Designing a minibinder against the fimbrin-3 calponin-homology domain

Target, a calponin-homology domain of Arabidopsis thaliana fimbrin-3: LPPEKVLLKWMNFHLKKGGYKKTVGNFSSDLKDAQAYAYLLNVLAPEHCDPATLNAEDDLERANMVLEHAERMNCKRYLTAEEIVEGSSYLNLAFVAQIFHERN

Starting binder, 92 residues: QDLFDKLEDKAKKLAKLSKDDRDDTIDEIVNIVKNFAGLSDDTANSLKKSLENELDDYDDNGGGFSDDPAKAKLVRKIIALALIYAYIYPYL

Modelled complex:
């Protein structure tokens, strides 16, 4: 089973639990608005999340907040908010892997 | 020194090396991840081949003449690949 499939199953399990209404099928277009990340971190690490993240109006702003929250839970920063919004599949896959490592 | 810091140091070194000087640093990255995650020889070799492919792609897109942003992107790609193998493959 490829690593991307393992992470998608894991991610969607928690997203459903958090009320996210879409299924994430890829690490590019489905993550560009950072909404899935915001829901995921609220489920996995509510103590590190600003409630305003779900209400952010701008995708880049939301992506920046997501990266800040992940860093609080020990996901050391290596990618940029711009790369999330661009849908950089490879970098998103590794970022989800960091979250998985810290909270699985 | 944690895994991320070790990988970042080696990835930055690797991105600065010419094609002919990379093999030892590639092996160091592979060994760091192999030892951290308990990877099989086959999985560690898969990581090695993936790193080589990323560096070949970088070279094919003008690697030796690349500016600082292109090298920074390569560093992030190397880190990402290593983390995928370190954090996910033990659960496969």
């Amino acid at each position: 089973l490829p690593p991307e499939k393992v992470l998608l199953k894991w991610m969607n399990f928690h997203l459903k639990k958090g009320g996210y209404k879409k299924t994430v099928g890829n690490f590019s277009s489905d993550l560009k608005d950072a909404q899935a990340y915001a829901y995921l971190l609220n489920v996995l690490a509510p103590e590190h999340c600003d409630p305003a993240t779900l209400n952010a109006e701008d995708d880049l702003e939301r992506a920046n907040m997501v990266l800040e929250h992940a860093e609080r839970m020990n996901c050391k920063r290596y990618l940029t908010a711009e790369e999330i919004v661009e849908g950089s599949s490879y970098l998103n896959l590794a970022f989800v892997a960091q979250i998985f490592h810290e909270r699985n | 020194q944690d895994l991320f810091d070790k990988l970042e140091d080696k990835a930055k070194k690797l991105a600065k090396l010419s094609k002919d000087d990379r093999d030892d640093t590639i092996d160091e990255i592979v060994n760091i991840v192999k030892n951290f995650a308990g990877l099989s020889d086959d999985t560690a070799n898969s990581l090695k081949k993936s790193l080589e492919n990323e560096l070949d792609d970088y070279d094919d897109n003008g690697g030796g003449f690349s500016d600082d942003p292109a090298k920074a992107k390569l560093v992030r790609k190397i880190i990402a690949l290593a983390l995928i193998y370190a954090y996910i493959y033990p659960y496969l």

The binder's fourth helix lay along a largely nonpolar target surface that included Pro3, Leu7, Tyr78, Tyr90, Leu93, Ala94, Ala97 and Phe100. The target also offered the polar Gln98 and His101, and its Lys76 and Glu83 formed salt bridges with the binder's first and fourth helices, respectively.

All structures and binding changes here were predicted by computation, not measured. Each step made one or two substitutions in the parent, the best design up to that point.

Step 1. As for Tyr87 to Phe, in the fourth helix, the binder was predicted to bind about as well as before. Both rings lay against target Ala97, Gln98 and His101, suggesting that the hydroxyl contributed little. The parent kept its tyrosine.

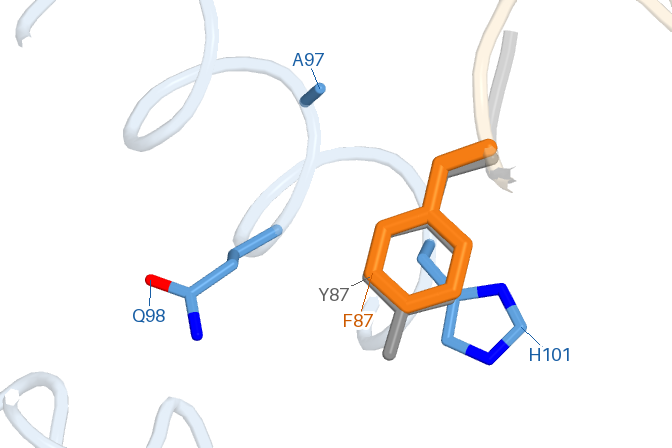
Tyr87 (gray) to Phe (orange), with target Ala97, Gln98 and His101 in blue. Each close-up shows one of several predicted models, with close polar atoms joined by dashes; the text counts only contacts that most of the models share.

Step 2. The model's read on Leu92 to Phe, at the binder's C-terminus, was probably no real difference. Either residue touched target Pro3 and Val6. New contacts elsewhere, with target Tyr90, Leu91 and Leu93, brought no evident benefit, and the parent stood.

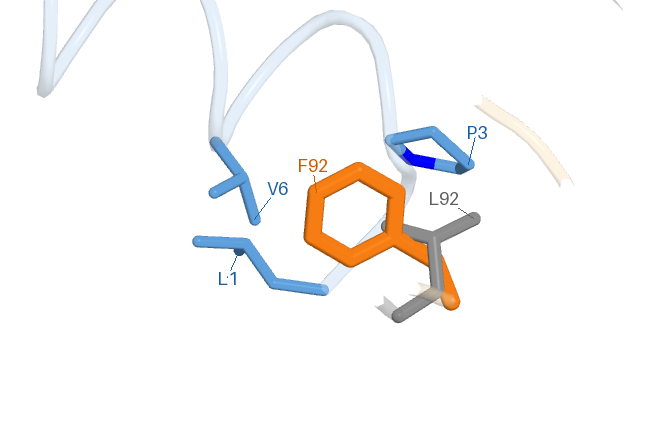
Leu92 to Phe, near target Leu1, Pro3 and Val6.

Step 3. On this prediction, Val75 to Ala made binding essentially no different. Neither side chain at this fourth-helix position made lasting contact with the target, which probably explained the tolerance. Valine stayed.

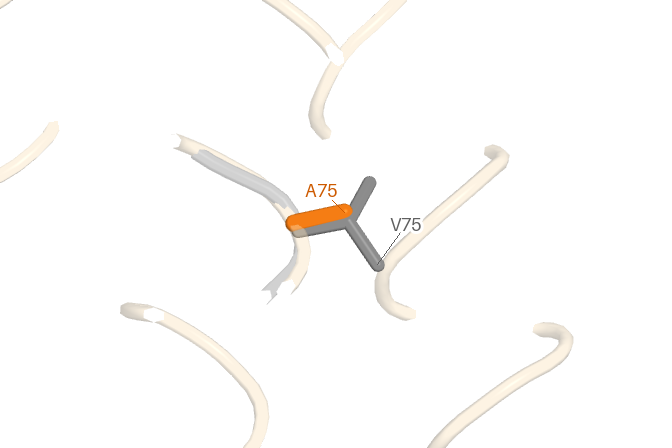
Val75 to Ala, with no target residue close enough to draw.

Step 4. Computed against the parent, Tyr87 to Met was negative for binding and was dropped. Methionine still reached target Ala97, Gln98 and His101, but a flexible chain may have fitted them less well than a flat, rigid ring.

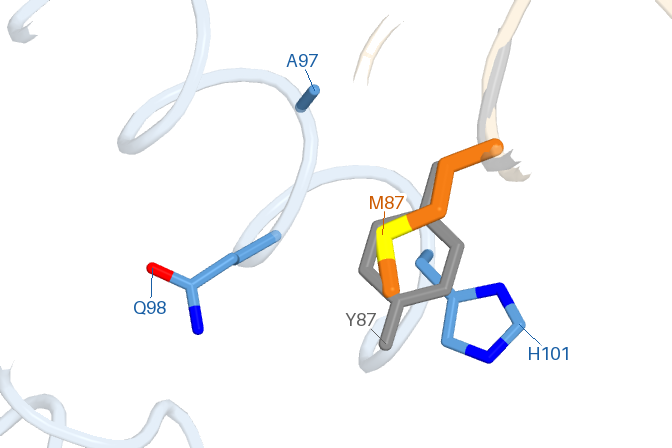
Tyr87 to Met, beside target Ala97, Gln98 and His101.

Step 5. With Tyr87 to His, predicted binding ended up far worse. Histidine held only target His101, losing Ala97 and Gln98, while binder Ile84 left target Ala94 and first-helix contacts shifted. A smaller, more polar ring apparently could not replace that of tyrosine or phenylalanine, and the parent remained.

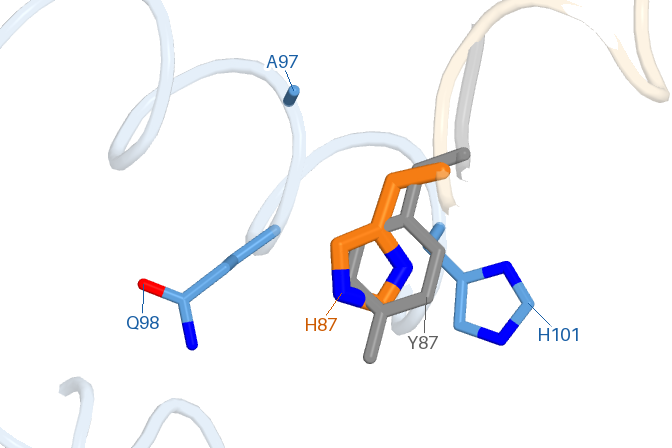
Tyr87 to His, beside target Ala97, Gln98 and His101.

Step 6. The model's read on Lys73 to Arg, in the fourth helix, was a probable gain in affinity. Lysine had only grazed target Glu83, whereas arginine formed a salt bridge with it and a hydrogen bond to target Ser88. Its broad guanidinium group likely suited engaging both at once. Binder Glu54 also gained a hydrogen bond to target Tyr90, and binder Ala80 met target Leu91. This design became the parent.

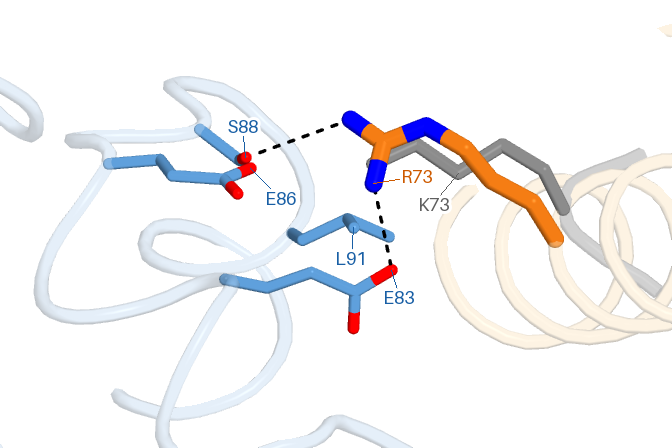
Lys73 to Arg, with target Glu83, Glu86, Ser88 and Leu91.

Step 7. Together, Asp2 to Ile and Tyr87 to Glu were predicted to make binding much weaker. In the first helix, isoleucine gave up the salt bridge to target Lys76, although binder Glu8 formed one instead. Glu87 hydrogen-bonded to target His101 but lost Ala97 and Gln98. That echoed step 5, though neither substitution was tested alone. Both were discarded.

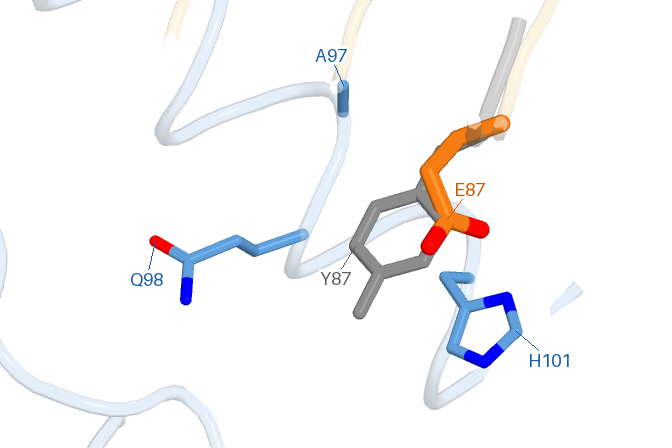
Tyr87 to Glu, beside target Ala97, Gln98 and His101.

Step 8. Computed against the parent, Ile88 to Val with Tyr89 to Ile was unfavorable and was not kept. Near the end of the fourth helix, both positions still touched target Pro3, and Val88 retained target Leu7 and Ala97. The smaller side chains may have filled this nonpolar patch less completely.

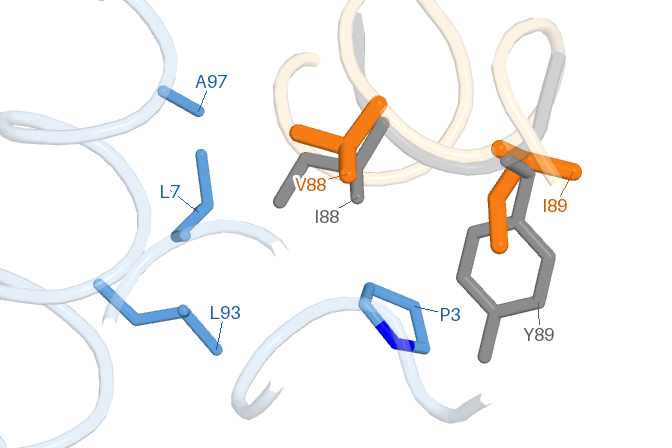
Ile88 to Val and Tyr89 to Ile, with target Pro3, Leu7, Leu93 and Ala97.

Step 9. As for Leu83 to Gln with Leu92 to Phe, modelled binding ended up worse, so the parent stood. In the fourth helix, Gln83 kept target Gln98 but traded Tyr78 for Ala94, while Phe92 moved from target Pro3 to Val6. Binder Asp2 and Phe4 also lost target Lys76. Since Phe92 had been tolerated in an earlier parent, the polar glutamine was the likelier cause.

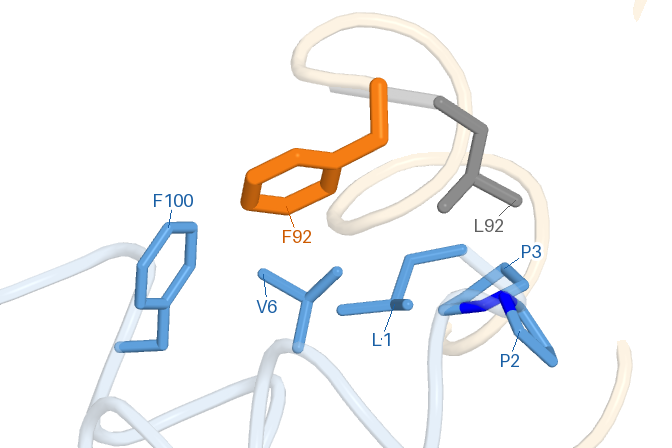
Leu92 to Phe, near target Pro3, Val6 and Phe100.

Step 10. The model's read on Glu54 to Leu, in the third helix, was a probable loss in affinity. Glutamate had rested against target Tyr90 and hydrogen-bonded to it. Leucine, whose side chain cannot make that bond, found no stable partner, and binder Ala80 lost target Leu91. Glutamate stayed.

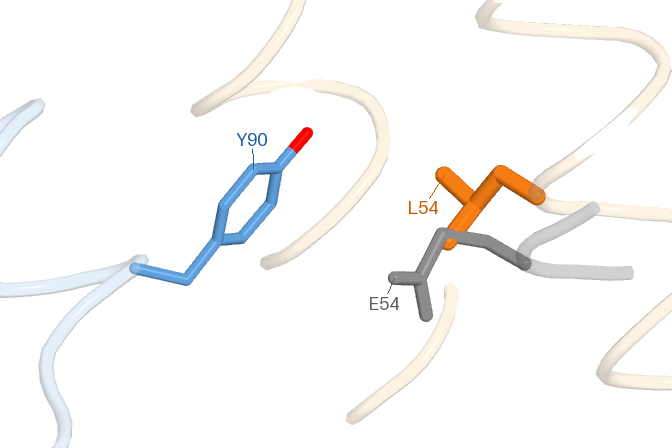
Glu54 to Leu, with target Tyr90.

Step 11. On this prediction, Lys77 to Gly left binding about the same. The fourth-helix lysine had leaned on target Tyr90, whereas glycine merely brushed target Leu91. Lysine's contact was apparently worth little overall, and the parent was unchanged.

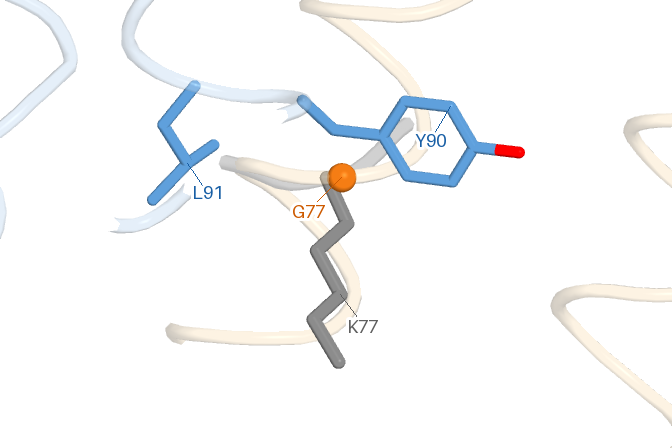
Lys77 to Gly, near target Tyr90 and Leu91.

Step 12. Computed against the parent, Leu81 to Ala with Tyr91 to Leu, both in the fourth helix, was flat for binding. Ala81 still touched target Tyr90, and binder Leu91 kept target Phe100 while adding Val6. Target Tyr90 lost binder Glu54 and Lys77 but gained a hydrogen bond with binder Ser50. Gains and losses may have cancelled, and neither substitution was carried forward.

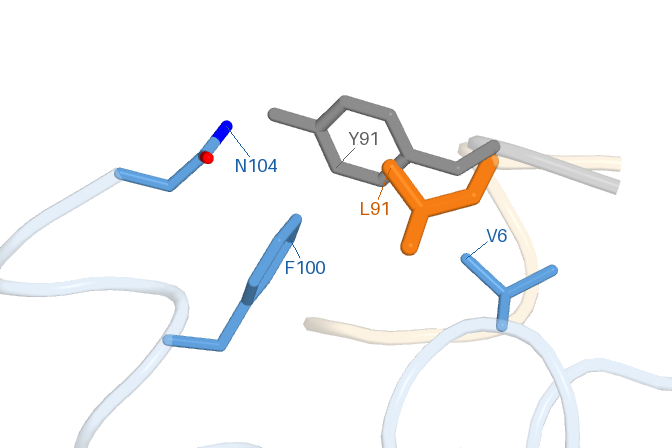
Tyr91 to Leu, with target Val6, Phe100 and Asn104.

Step 13. With Lys77 to Ile, the binder ended up binding better in the model and became the parent. Isoleucine only skimmed target Tyr90 and Leu91, and binder Glu54 lost its hydrogen bond, so the contacts did not explain the gain. Perhaps a nonpolar side chain suited these neighbors better than a charged one or none at all.

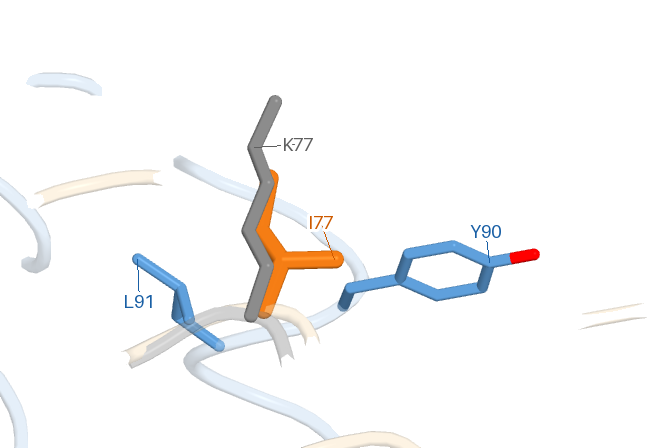
Lys77 to Ile, near target Tyr90 and Leu91.

Step 14. The model's read on Arg73 to Ala was a probable loss in affinity. Arginine had by now paired with both target Glu83 and Glu86 while hydrogen-bonding to Ser88. Alanine reached none of them, which supported the value of that polar network. Arginine stayed.

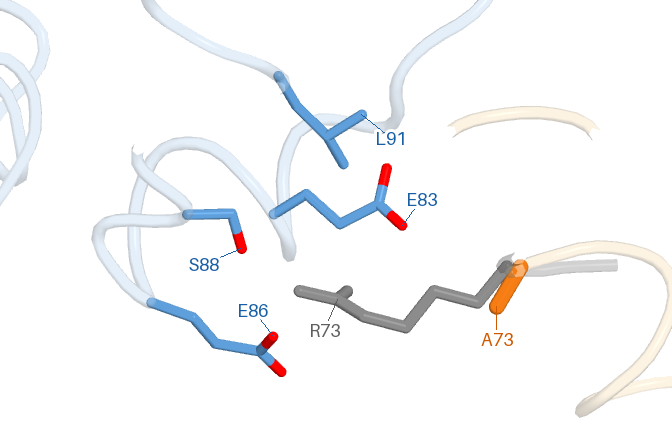
Arg73 to Ala, with target Glu83, Glu86, Ser88 and Leu91.

Step 15. On this prediction, Phe4 to Tyr, in the first helix, made binding much weaker and was rejected. Both rings sat against target Lys76 and Tyr78, so the contacts offered no explanation. The added hydroxyl may have been crowded, or buried without a partner.

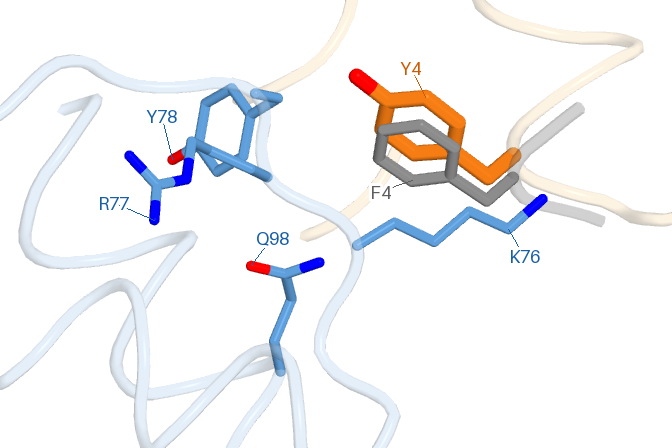
Phe4 to Tyr, with target Lys76, Arg77, Tyr78 and Gln98.

Step 16. Computed against the parent, Tyr89 to Ile with Tyr91 to Trp was strongly negative for binding. Ile89 nearly lost target Pro3, Trp91 remained on target Phe100, and binder Glu54 left target Tyr90. Either thinner packing at 89 or extra bulk at 91 could have been responsible. Neither was kept.

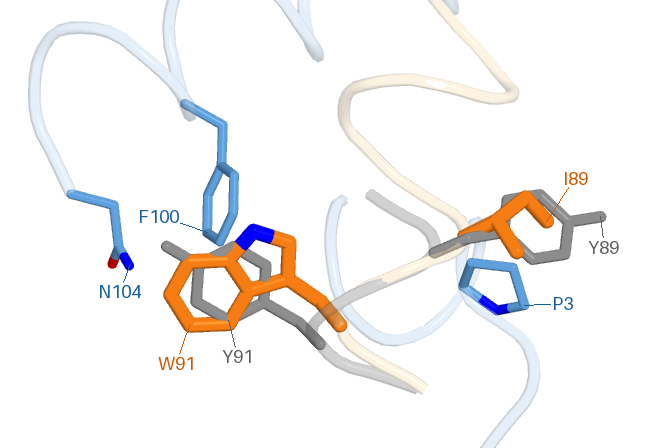
Tyr89 to Ile and Tyr91 to Trp, with target Pro3, Phe100 and Asn104.

Step 17. As for Phe36 to Asn with Arg73 to Glu, predicted binding ended up far worse, and the parent remained. Asn36, in the second helix, lost a faint contact with target His101. Glu73 lost target Glu83, Glu86 and Ser88, and the two acids plausibly repelled it, though the substitutions' effects could not be separated.

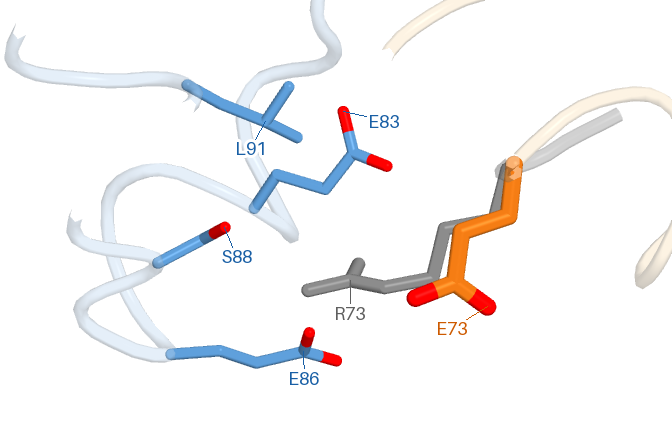
Arg73 to Glu, with target Glu83, Glu86, Ser88 and Leu91.

Step 18. The model's read on Glu54 to Asp with Ala80 to Leu was probably a large loss in affinity. The original residues had touched target Tyr90 and Leu91, respectively, but the variant could not be placed reliably on the target. Shorter reach at 54 and crowding at 80 therefore remained guesses. The pair was dropped.

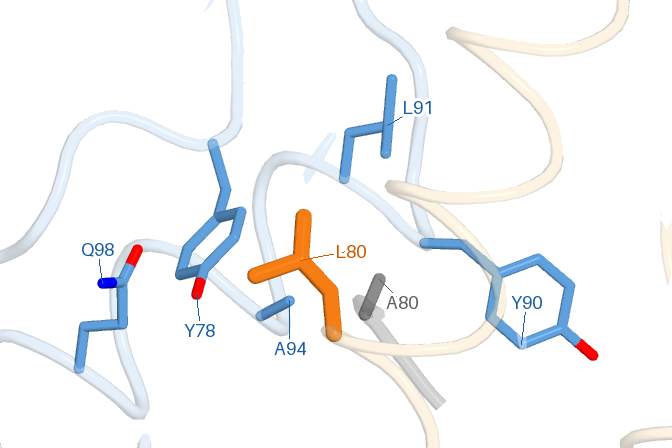
Ala80 to Leu, with target Tyr78, Tyr90, Leu91, Ala94 and Gln98.

Step 19. On this prediction, Ile88 to Leu with Tyr91 to Leu made binding stronger, and both were kept. Leu88 retained target Pro3 and Leu7 and exchanged Ala97 for Leu93, while binder Leu91 stayed on target Phe100. Binder Arg76 gained target Thr80, and binder Leu92 lost target Val6. The leucines may have matched this nonpolar surface better, but neither was tested alone.

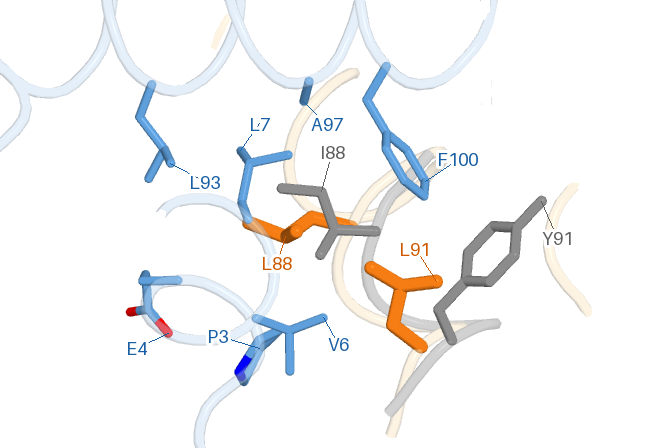
Ile88 to Leu and Tyr91 to Leu, with target Pro3, Leu7, Leu93, Ala97 and Phe100.

The best design combined Lys73 to Arg, Lys77 to Ile, Ile88 to Leu and Tyr91 to Leu. It was predicted to bind far better than the starting binder, with a confidently modelled interface.

Final binder: QDLFDKLEDKAKKLAKLSKDDRDDTIDEIVNIVKNFAGLSDDTANSLKKSLENELDDYDDNGGGFSDDPAKARLVRIIIALALIYAYLYPLL

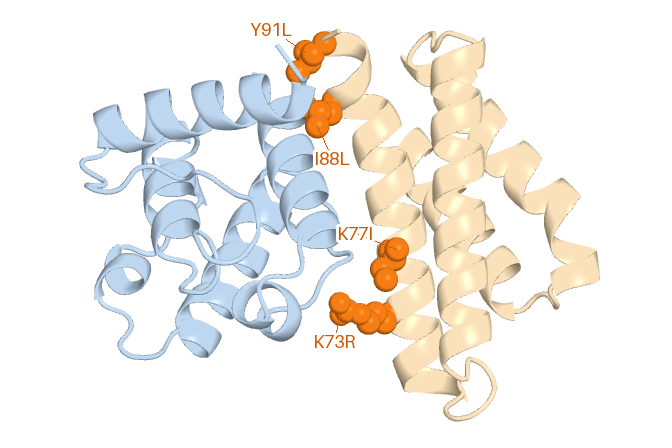
The final complex, with the target pale blue, the binder pale orange and the substituted side chains as orange spheres.

Overall, the predictions favored a mostly nonpolar fourth helix with positive charge toward one end. There, binder Arg73 engaged target Glu83, Glu86 and Ser88, and binder Arg76 also paired with that Glu83. Further along the binder, they favored isoleucine at 77, tyrosine or phenylalanine at 87 against target Ala97, Gln98 and His101, and leucines together at 88 and 91. Outside that helix, they favored binder Phe4 against target Lys76 and Tyr78, and binder Glu54 beside target Tyr90.

The predictions argued against tyrosine at binder position 4, leucine at 54, loss of arginine at 73, and methionine or histidine at 87. Acids at 73 or 87, leucine at 80, glutamine at 83, smaller residues at 88 and 89, and tryptophan at 91 also looked best avoided, although that evidence came only from paired substitutions.